Mutating a nanobody against glycine cleavage system H protein

The chemical problem at this site is that greasy and charged groups sit side by side. The target, glycine cleavage system H protein from Chloroflexota, presents strands and loops on which valines, alanines and a phenylalanine lie among acidic side chains. Burying nonpolar surface is generally favourable, but covering it here also means taking water away from carboxylates, which is costly.

Target sequence: MGSWKTPENLKYLRTDEWLLLDSDTATLGISDYAQDQLNDIVFVELPSVGATFAAGDTVAVVESVKAASDIVTPVAGTVIEVNQALERQPEIINSDPYEKGWIVKLKVSDASGADGLMDAAAYSTYNEGR

Starting nanobody: QVKLQQSGGGLVQPGGSLRLSCAASESVSNLIYNGWYRQAPGNQRELVATIKSDGSTRYADSVKGRFTISRDNAKNTVYLQMNNLEPGDTAVYYCNLVIKLPLGGREIYWGQGTQVTVSS

Co-folded model of the target and the binder:
Amino acid sequence: MGSWKTPENLKYLRTDEWLLLDSDTATLGISDYAQDQLNDIVFVELPSVGATFAAGDTVAVVESVKAASDIVTPVAGTVIEVNQALERQPEIINSDPYEKGWIVKLKVSDASGADGLMDAAAYSTYNEGR
Amino acid sequence: QVKLQQSGGGLVQPGGSLRLSCAASESVSNLIYNGWYRQAPGNQRELVATIKSDGSTRYADSVKGRFTISRDNAKNTVYLQMNNLEPGDTAVYYCNLVIKLPLGGREIYWGQGTQVTVSS
Repeated sequence: MGSWKTPENLKYLRTDEWLLLDSDTATLGISDYAQDQLNDIVFVELPSVGATFAAGDTVAVVESVKAASDIVTPVAGTVIEVNQALERQPEIINSDPYEKGWIVKLKVSDASGADGLMDAAAYSTYNEGR
Repeated sequence: QVKLQQSGGGLVQPGGSLRLSCAASESVSNLIYNGWYRQAPGNQRELVATIKSDGSTRYADSVKGRFTISRDNAKNTVYLQMNNLEPGDTAVYYCNLVIKLPLGGREIYWGQGTQVTVSS
């Protein structure tokens, strides 16, 4: 029914963020499912580099023609990089949510919140029931 | 509920100018930003310019230096001044208004769209 991409190398939140955890660096974005449900993305509010966050905190906001959505981090950390291209071309998230459409990178201080995240198969199953 | 009424579009020759207007039906106290967006046939809606409540502005690279967003708070109206128009600027232009809700979250209001056509 749905044919959304769900890369196998990522972890997924029930709130539709994806996480790539590589050593002590976490990269966050939103899934292909999320961008499809939001429709055209028109604005991204990015955090400041150097800002610190606890697990569960909102680190960014994505706004579309239909809705605004908070982007939540599952891990605690400090922002080391933001995707500045999204300030001028937020629609990159619609066309390439997993590569060019990454939103924020954190230096992780506590990764324990990643332990319970869904893998690709679990996330695909979750999407089918929505 | 806030309603947005757009005006000012039309047909213009390359190199010409237009000013788009977007009037809100009432003032808002929790404004985050106003924006202008455009959508050509077959394309998704893309950012043109935003102006935050503090007056800071942001522009897409394709319009920087040619377009200016401004806001008149007394008239609840946001403007897009478009100079040195090119055929690639042909699109339906949409304004929006985004407010912060008291209990968290945001609400987005959209204008009805205004056609701008740049042709020789």

All structures and outcomes here are computed, and none has been checked by experiment. Numbering runs sequentially along each chain and follows no antibody scheme. Each variant is made from the parent, meaning the best design up to that point.

1. Variant R106M shows a predicted loss in affinity. In the parent, R106 of the binder's CDR3 forms salt bridges with target E45 and E63 while lying against target V61, E63 and A68. Methionine offers a long, flexible chain without the charge, and the variant cannot be placed on the target with confidence. Nonpolar contact alone is probably not enough here, and R106 stays.

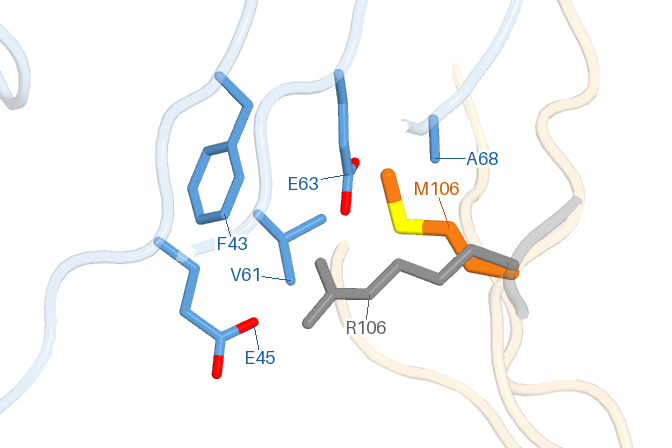
R106M laid onto the parent's pose, with the old side chain in gray, the new one in orange and target F43, E45, V61, E63 and A68 in blue. Each close-up shows one of several predicted models, with close polar atoms joined by dashes; a bond that most other predictions lack is treated as absent in the text.

2. With the Y33F mutation, interaction with the target is expected to be disfavoured. Binder Y33, in CDR1, rests against target F43 and E63 and hydrogen bonds to E63. Phenylalanine keeps the ring and removes only the hydroxyl, yet no reliable binding mode emerges. That suggests the hydrogen bond matters, and the mutation is dropped.

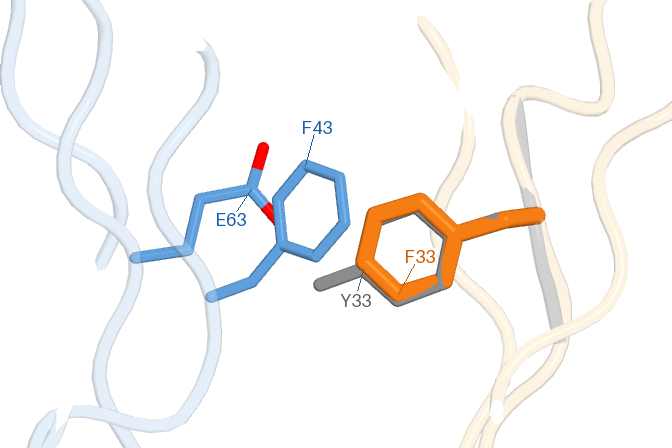
Y33F laid onto the parent's pose, beside target F43 and E63.

3. For I108Q, the predicted outcome is a loss of affinity. Binder I108, in CDR3, only grazes target E63, S64 and A67, but with glutamine there the complex becomes uncertain. Such light contacts do not explain the result well. Isoleucine may help hold the loop in shape, and it is retained.

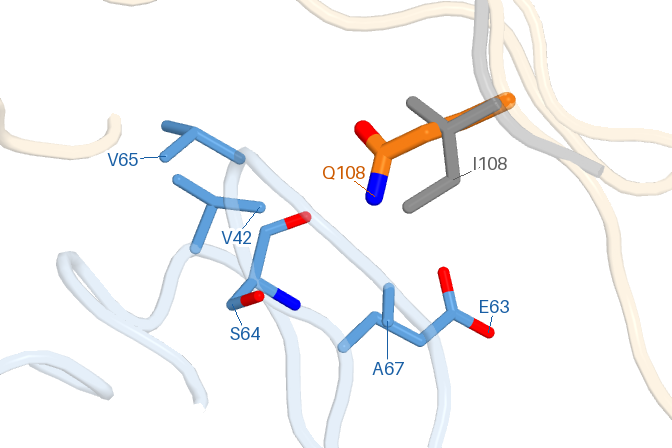
I108Q laid onto the parent's pose, with target V42, E63, S64, V65 and A67.

4. The R106K variant is predicted to bind less avidly than the parent. Lysine preserves the positive charge facing target E45 and E63, but the variant has no convincing fit. Arginine's broad guanidinium can donate hydrogen bonds in several directions, whereas lysine is shorter and ends in a single ammonium group. Bridging both glutamates may therefore depend on shape and reach as well as charge. The parent is unchanged.

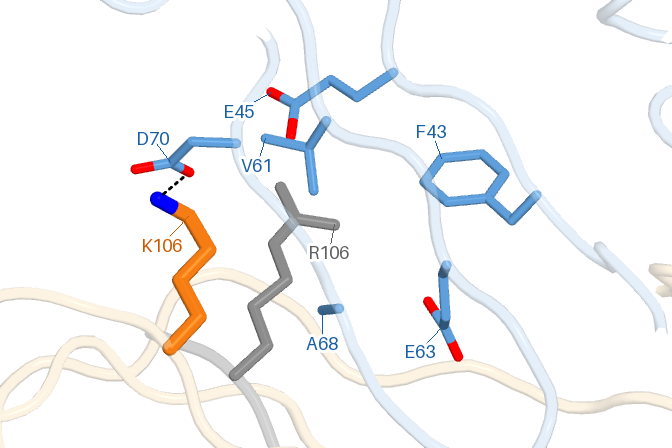
R106K among target F43, E45, V61, E63, A68 and D70.

5. Variant Y59E, modelled against the target, loses affinity. Binder Y59, in CDR2, makes only glancing contact with target R88. Glutamate could in principle pair with that arginine, but no dependable complex is obtained. The contacts leave the cause open, although adding negative charge against an acidic target or disturbing the nanobody's own packing could contribute. The starting design remains the parent.

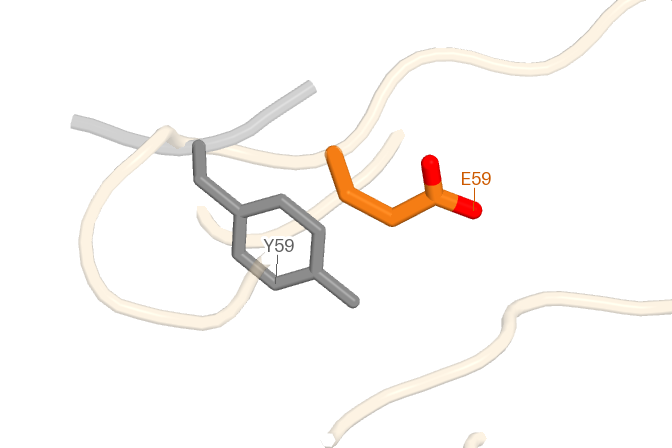
Y59E, with no target residue near enough to be drawn.

6. With the R58I mutation, interaction with the target is expected to be favoured. Binder R58, in CDR2, lies against target E87 without forming a salt bridge, while isoleucine contacts both E87 and the helical residue R88. No ion pair is sacrificed, and the smaller side chain may sit more comfortably against the carbon portions of those residues. This variant becomes the parent.

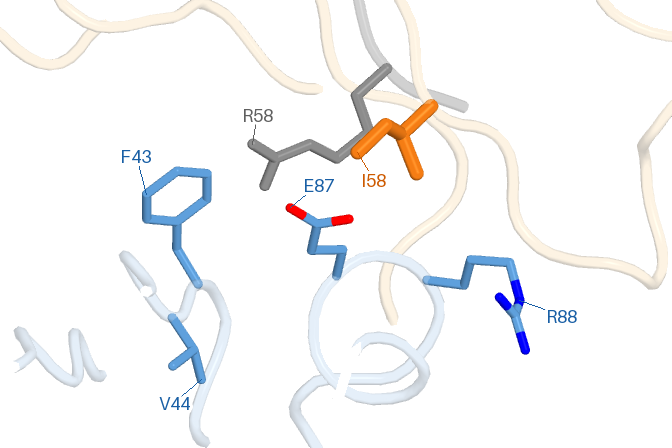
R58I with target F43, V44, E87 and R88.

7. For I58Y, the predicted outcome is a large loss of affinity. Where the parent's isoleucine touches target E87 and R88, the tyrosine variant has no well-defined position on the target. A large, rigid ring may be hard to accommodate at this edge of the interface, although no clash is demonstrated. The parent keeps I58.

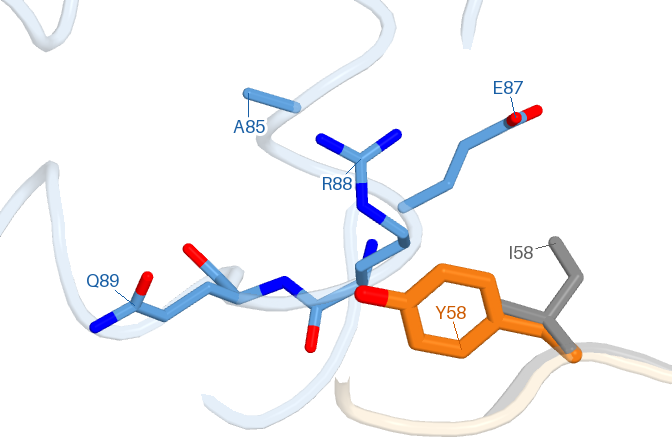
I58Y laid onto the parent's pose, near target A85, E87, R88 and Q89.

8. The Y33M variant is predicted to bind far less avidly than the parent. In this background, binder Y33 still contacts target F43 and hydrogen bonds to target E63. Methionine can be a good neighbour for an aromatic ring, but it has no donor for a carboxylate. That may be why the variant finds no trustworthy binding mode, and it is set aside.

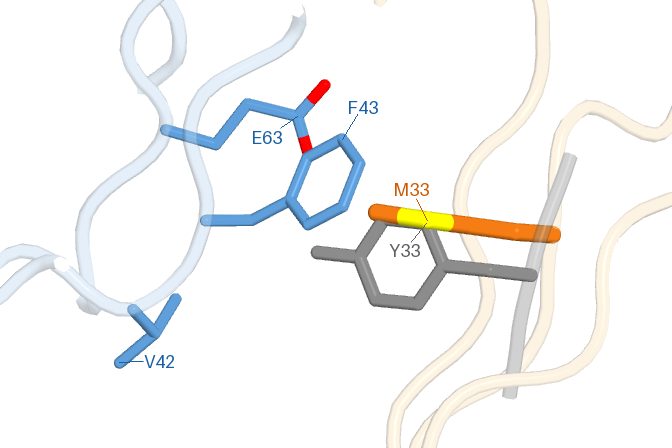
Y33M beside target V42, F43 and E63.

9. Variant Y33F, now modelled on the parent carrying I58, shows a large loss in affinity. The ring that meets target F43 is kept, the hydroxyl that bonds to target E63 is removed, and the placement is again uncertain. Seeing the same direction in two backgrounds strengthens the inference that this position needs a polar link to E63. The mutation is not kept.

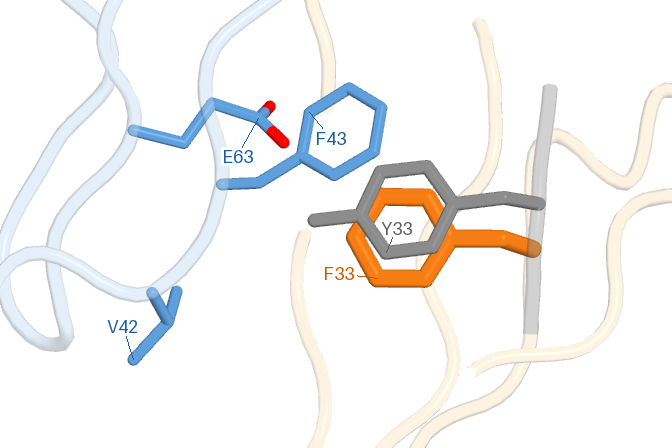
Y33F beside target V42, F43 and E63.

10. With the Y33A mutation, interaction with the target is expected to be strongly disfavoured. Alanine removes both the ring that covers target F43 and the donor for target E63, and no reliable complex results. Because both go at once, this variant cannot separate their contributions. The parent stays as it is.

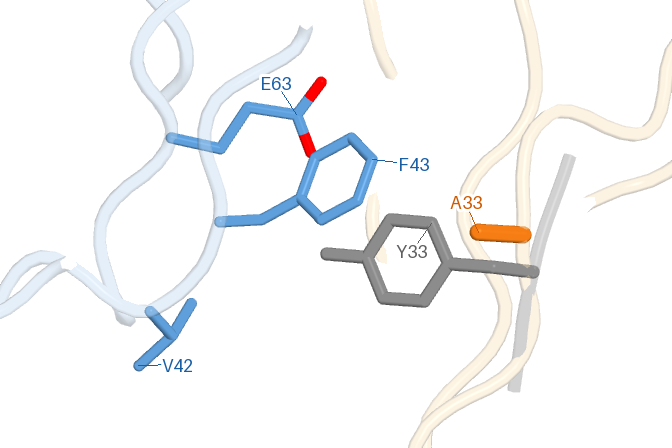
Y33A beside target V42, F43 and E63.

11. For Y33R, the predicted outcome is a gain of affinity. Arginine still lies against target F43, and it replaces the hydrogen bond to target E63 with a salt bridge. Tyrosine and arginine both combine a broad surface with a polar donor, a combination that phenylalanine, methionine and alanine lack and that plausibly explains the series. The rest of the interface also adjusts. Binder R106 gains contact with target A68, and binder I108 with target E63. Meanwhile binder Y37 loses its hydrogen bond to the backbone of target V42, and binder Q44 and L47 lose contact with target E91 and P90, respectively. R33 is carried forward alongside I58.

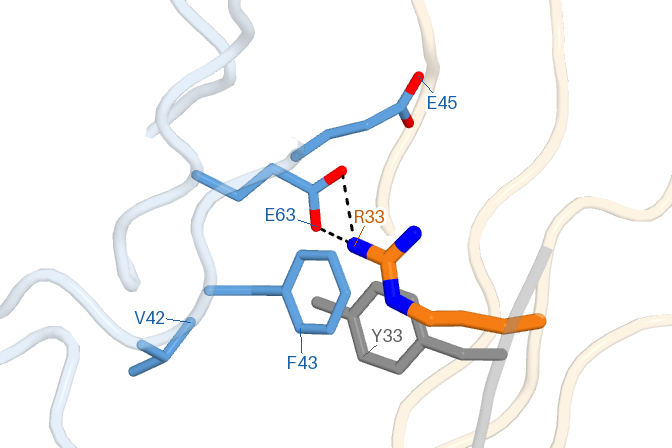
Y33R with target V42, F43, E45 and E63.

12. The R106H variant is predicted to bind far less avidly than the parent. Histidine keeps the contacts with target V61 and A68 and makes a hydrogen bond to target E63, but the salt bridges to E45 and E63 are gone. It is shorter than arginine and mostly uncharged at neutral pH. Since the nonpolar contacts survive, this is the clearest sign that the ion pairs account for much of the value of R106, which is retained.

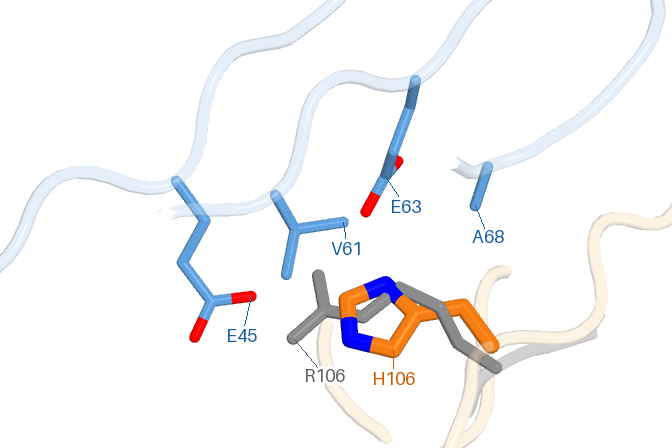
R106H with target E45, V61, E63 and A68.

13. Variant L103Y shows essentially no change in computed affinity. Neither leucine nor tyrosine makes a persistent contact with the target from this CDR3 position, so the added ring and hydroxyl apparently have nothing to engage. Belonging to a binding loop does not by itself put a residue in the interface. The parent keeps L103.

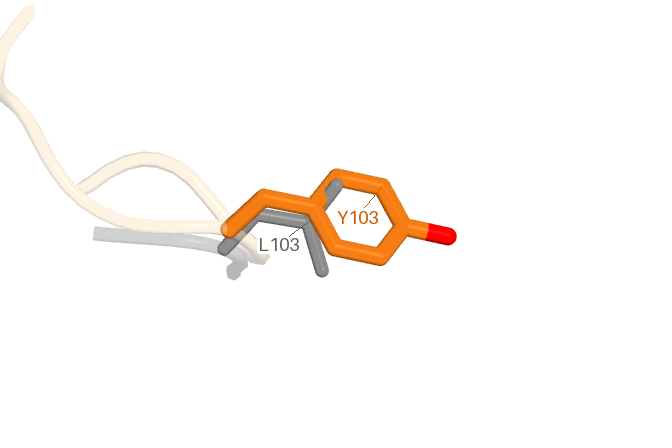
L103Y, with no target residue near enough to be drawn.

14. With the R106D mutation, interaction with the target is expected to be strongly disfavoured. A short, negative side chain replaces the arginine that bridges target E45 and E63 and covers target V61 and A68, and the variant cannot be positioned reliably. Repulsion from the glutamates probably adds to the cost of losing those contacts. R106 again stays.

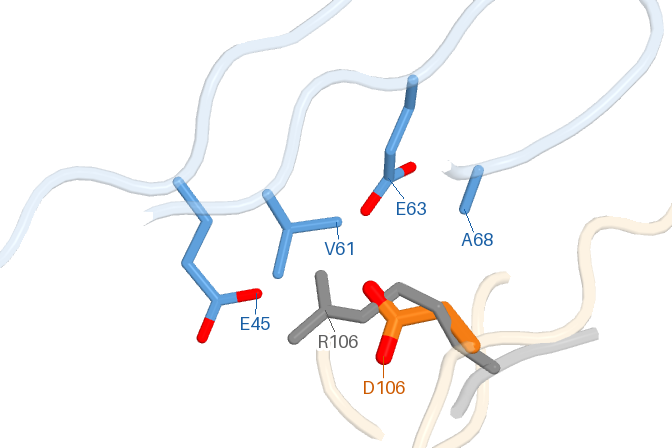
R106D with target E45, V61, E63 and A68.

15. For I58K, the predicted outcome is a large gain of affinity. In this parent, binder I58 only brushes target E87, and lysine makes no lasting target contact at all. Elsewhere, binder Q44 regains contact with target E91, and binder L47 meets target F43 as binder T50 leaves it. Local contacts do not explain the gain. A flexible, well-solvated lysine may let the framework settle differently while adding distant attraction to the acidic target. Charge alone is a doubtful explanation, since isoleucine outperforms arginine here in the Y33 background. K58 is carried forward.

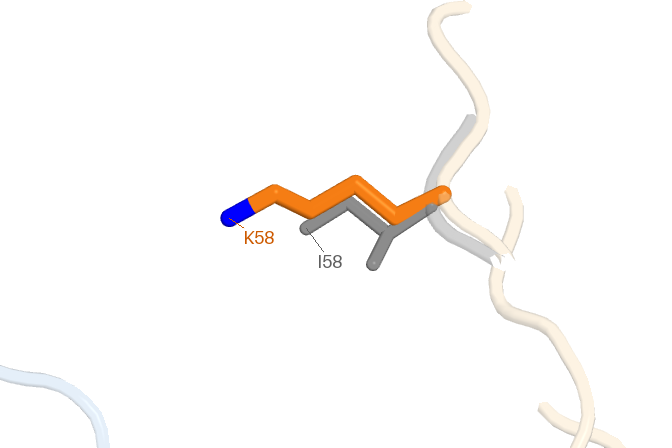
I58K with the old binder laid onto the new pose and no target residue near enough to be drawn.

The best design overall carries Y33R and R58K relative to the start. It is predicted to bind far better than the starting nanobody, and its interface is modelled with confidence.

Final sequence: QVKLQQSGGGLVQPGGSLRLSCAASESVSNLIRNGWYRQAPGNQRELVATIKSDGSTKYADSVKGRFTISRDNAKNTVYLQMNNLEPGDTAVYYCNLVIKLPLGGREIYWGQGTQVTVSS

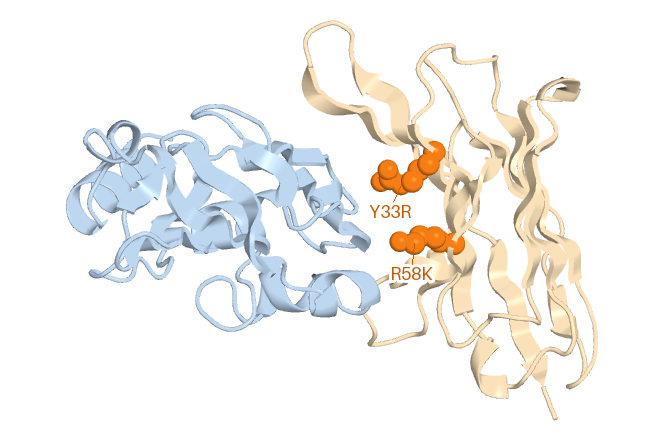
The whole final complex, with the target in pale blue, the binder in pale orange and the side chains from Y33R and R58K as orange spheres.

For this target, the predictions favour side chains that pair with the glutamates on its strands while covering the nonpolar surface next to them. Binder R106 bridges target E45 and E63 over V61 and A68, and no replacement tried matches it, not even lysine. Binder position 33 does best with arginine, which covers target F43 and pairs with E63, while tyrosine is the next best choice.

Around those arginines, the model places binder I108 against target E63, A67 and A68, and binder V98 against E63. The framework supplies much of the remaining surface. Binder Y37, R45, L47 and W110 cover the patch formed by target V42, F43 and V65, with W110 also bonding to the V65 backbone. Binder Q44 hydrogen bonds to target N94 and the I41 backbone. Neither V98 nor these framework residues are mutated here, so their importance is inferred from contacts alone.

At the edge, the predictions favour lysine at binder position 58, at least alongside R33, and are indifferent between leucine and tyrosine at 103. They argue against purely nonpolar side chains at 33, tyrosine at 58, glutamate at 59, glutamine at 108 and giving up the arginine at 106.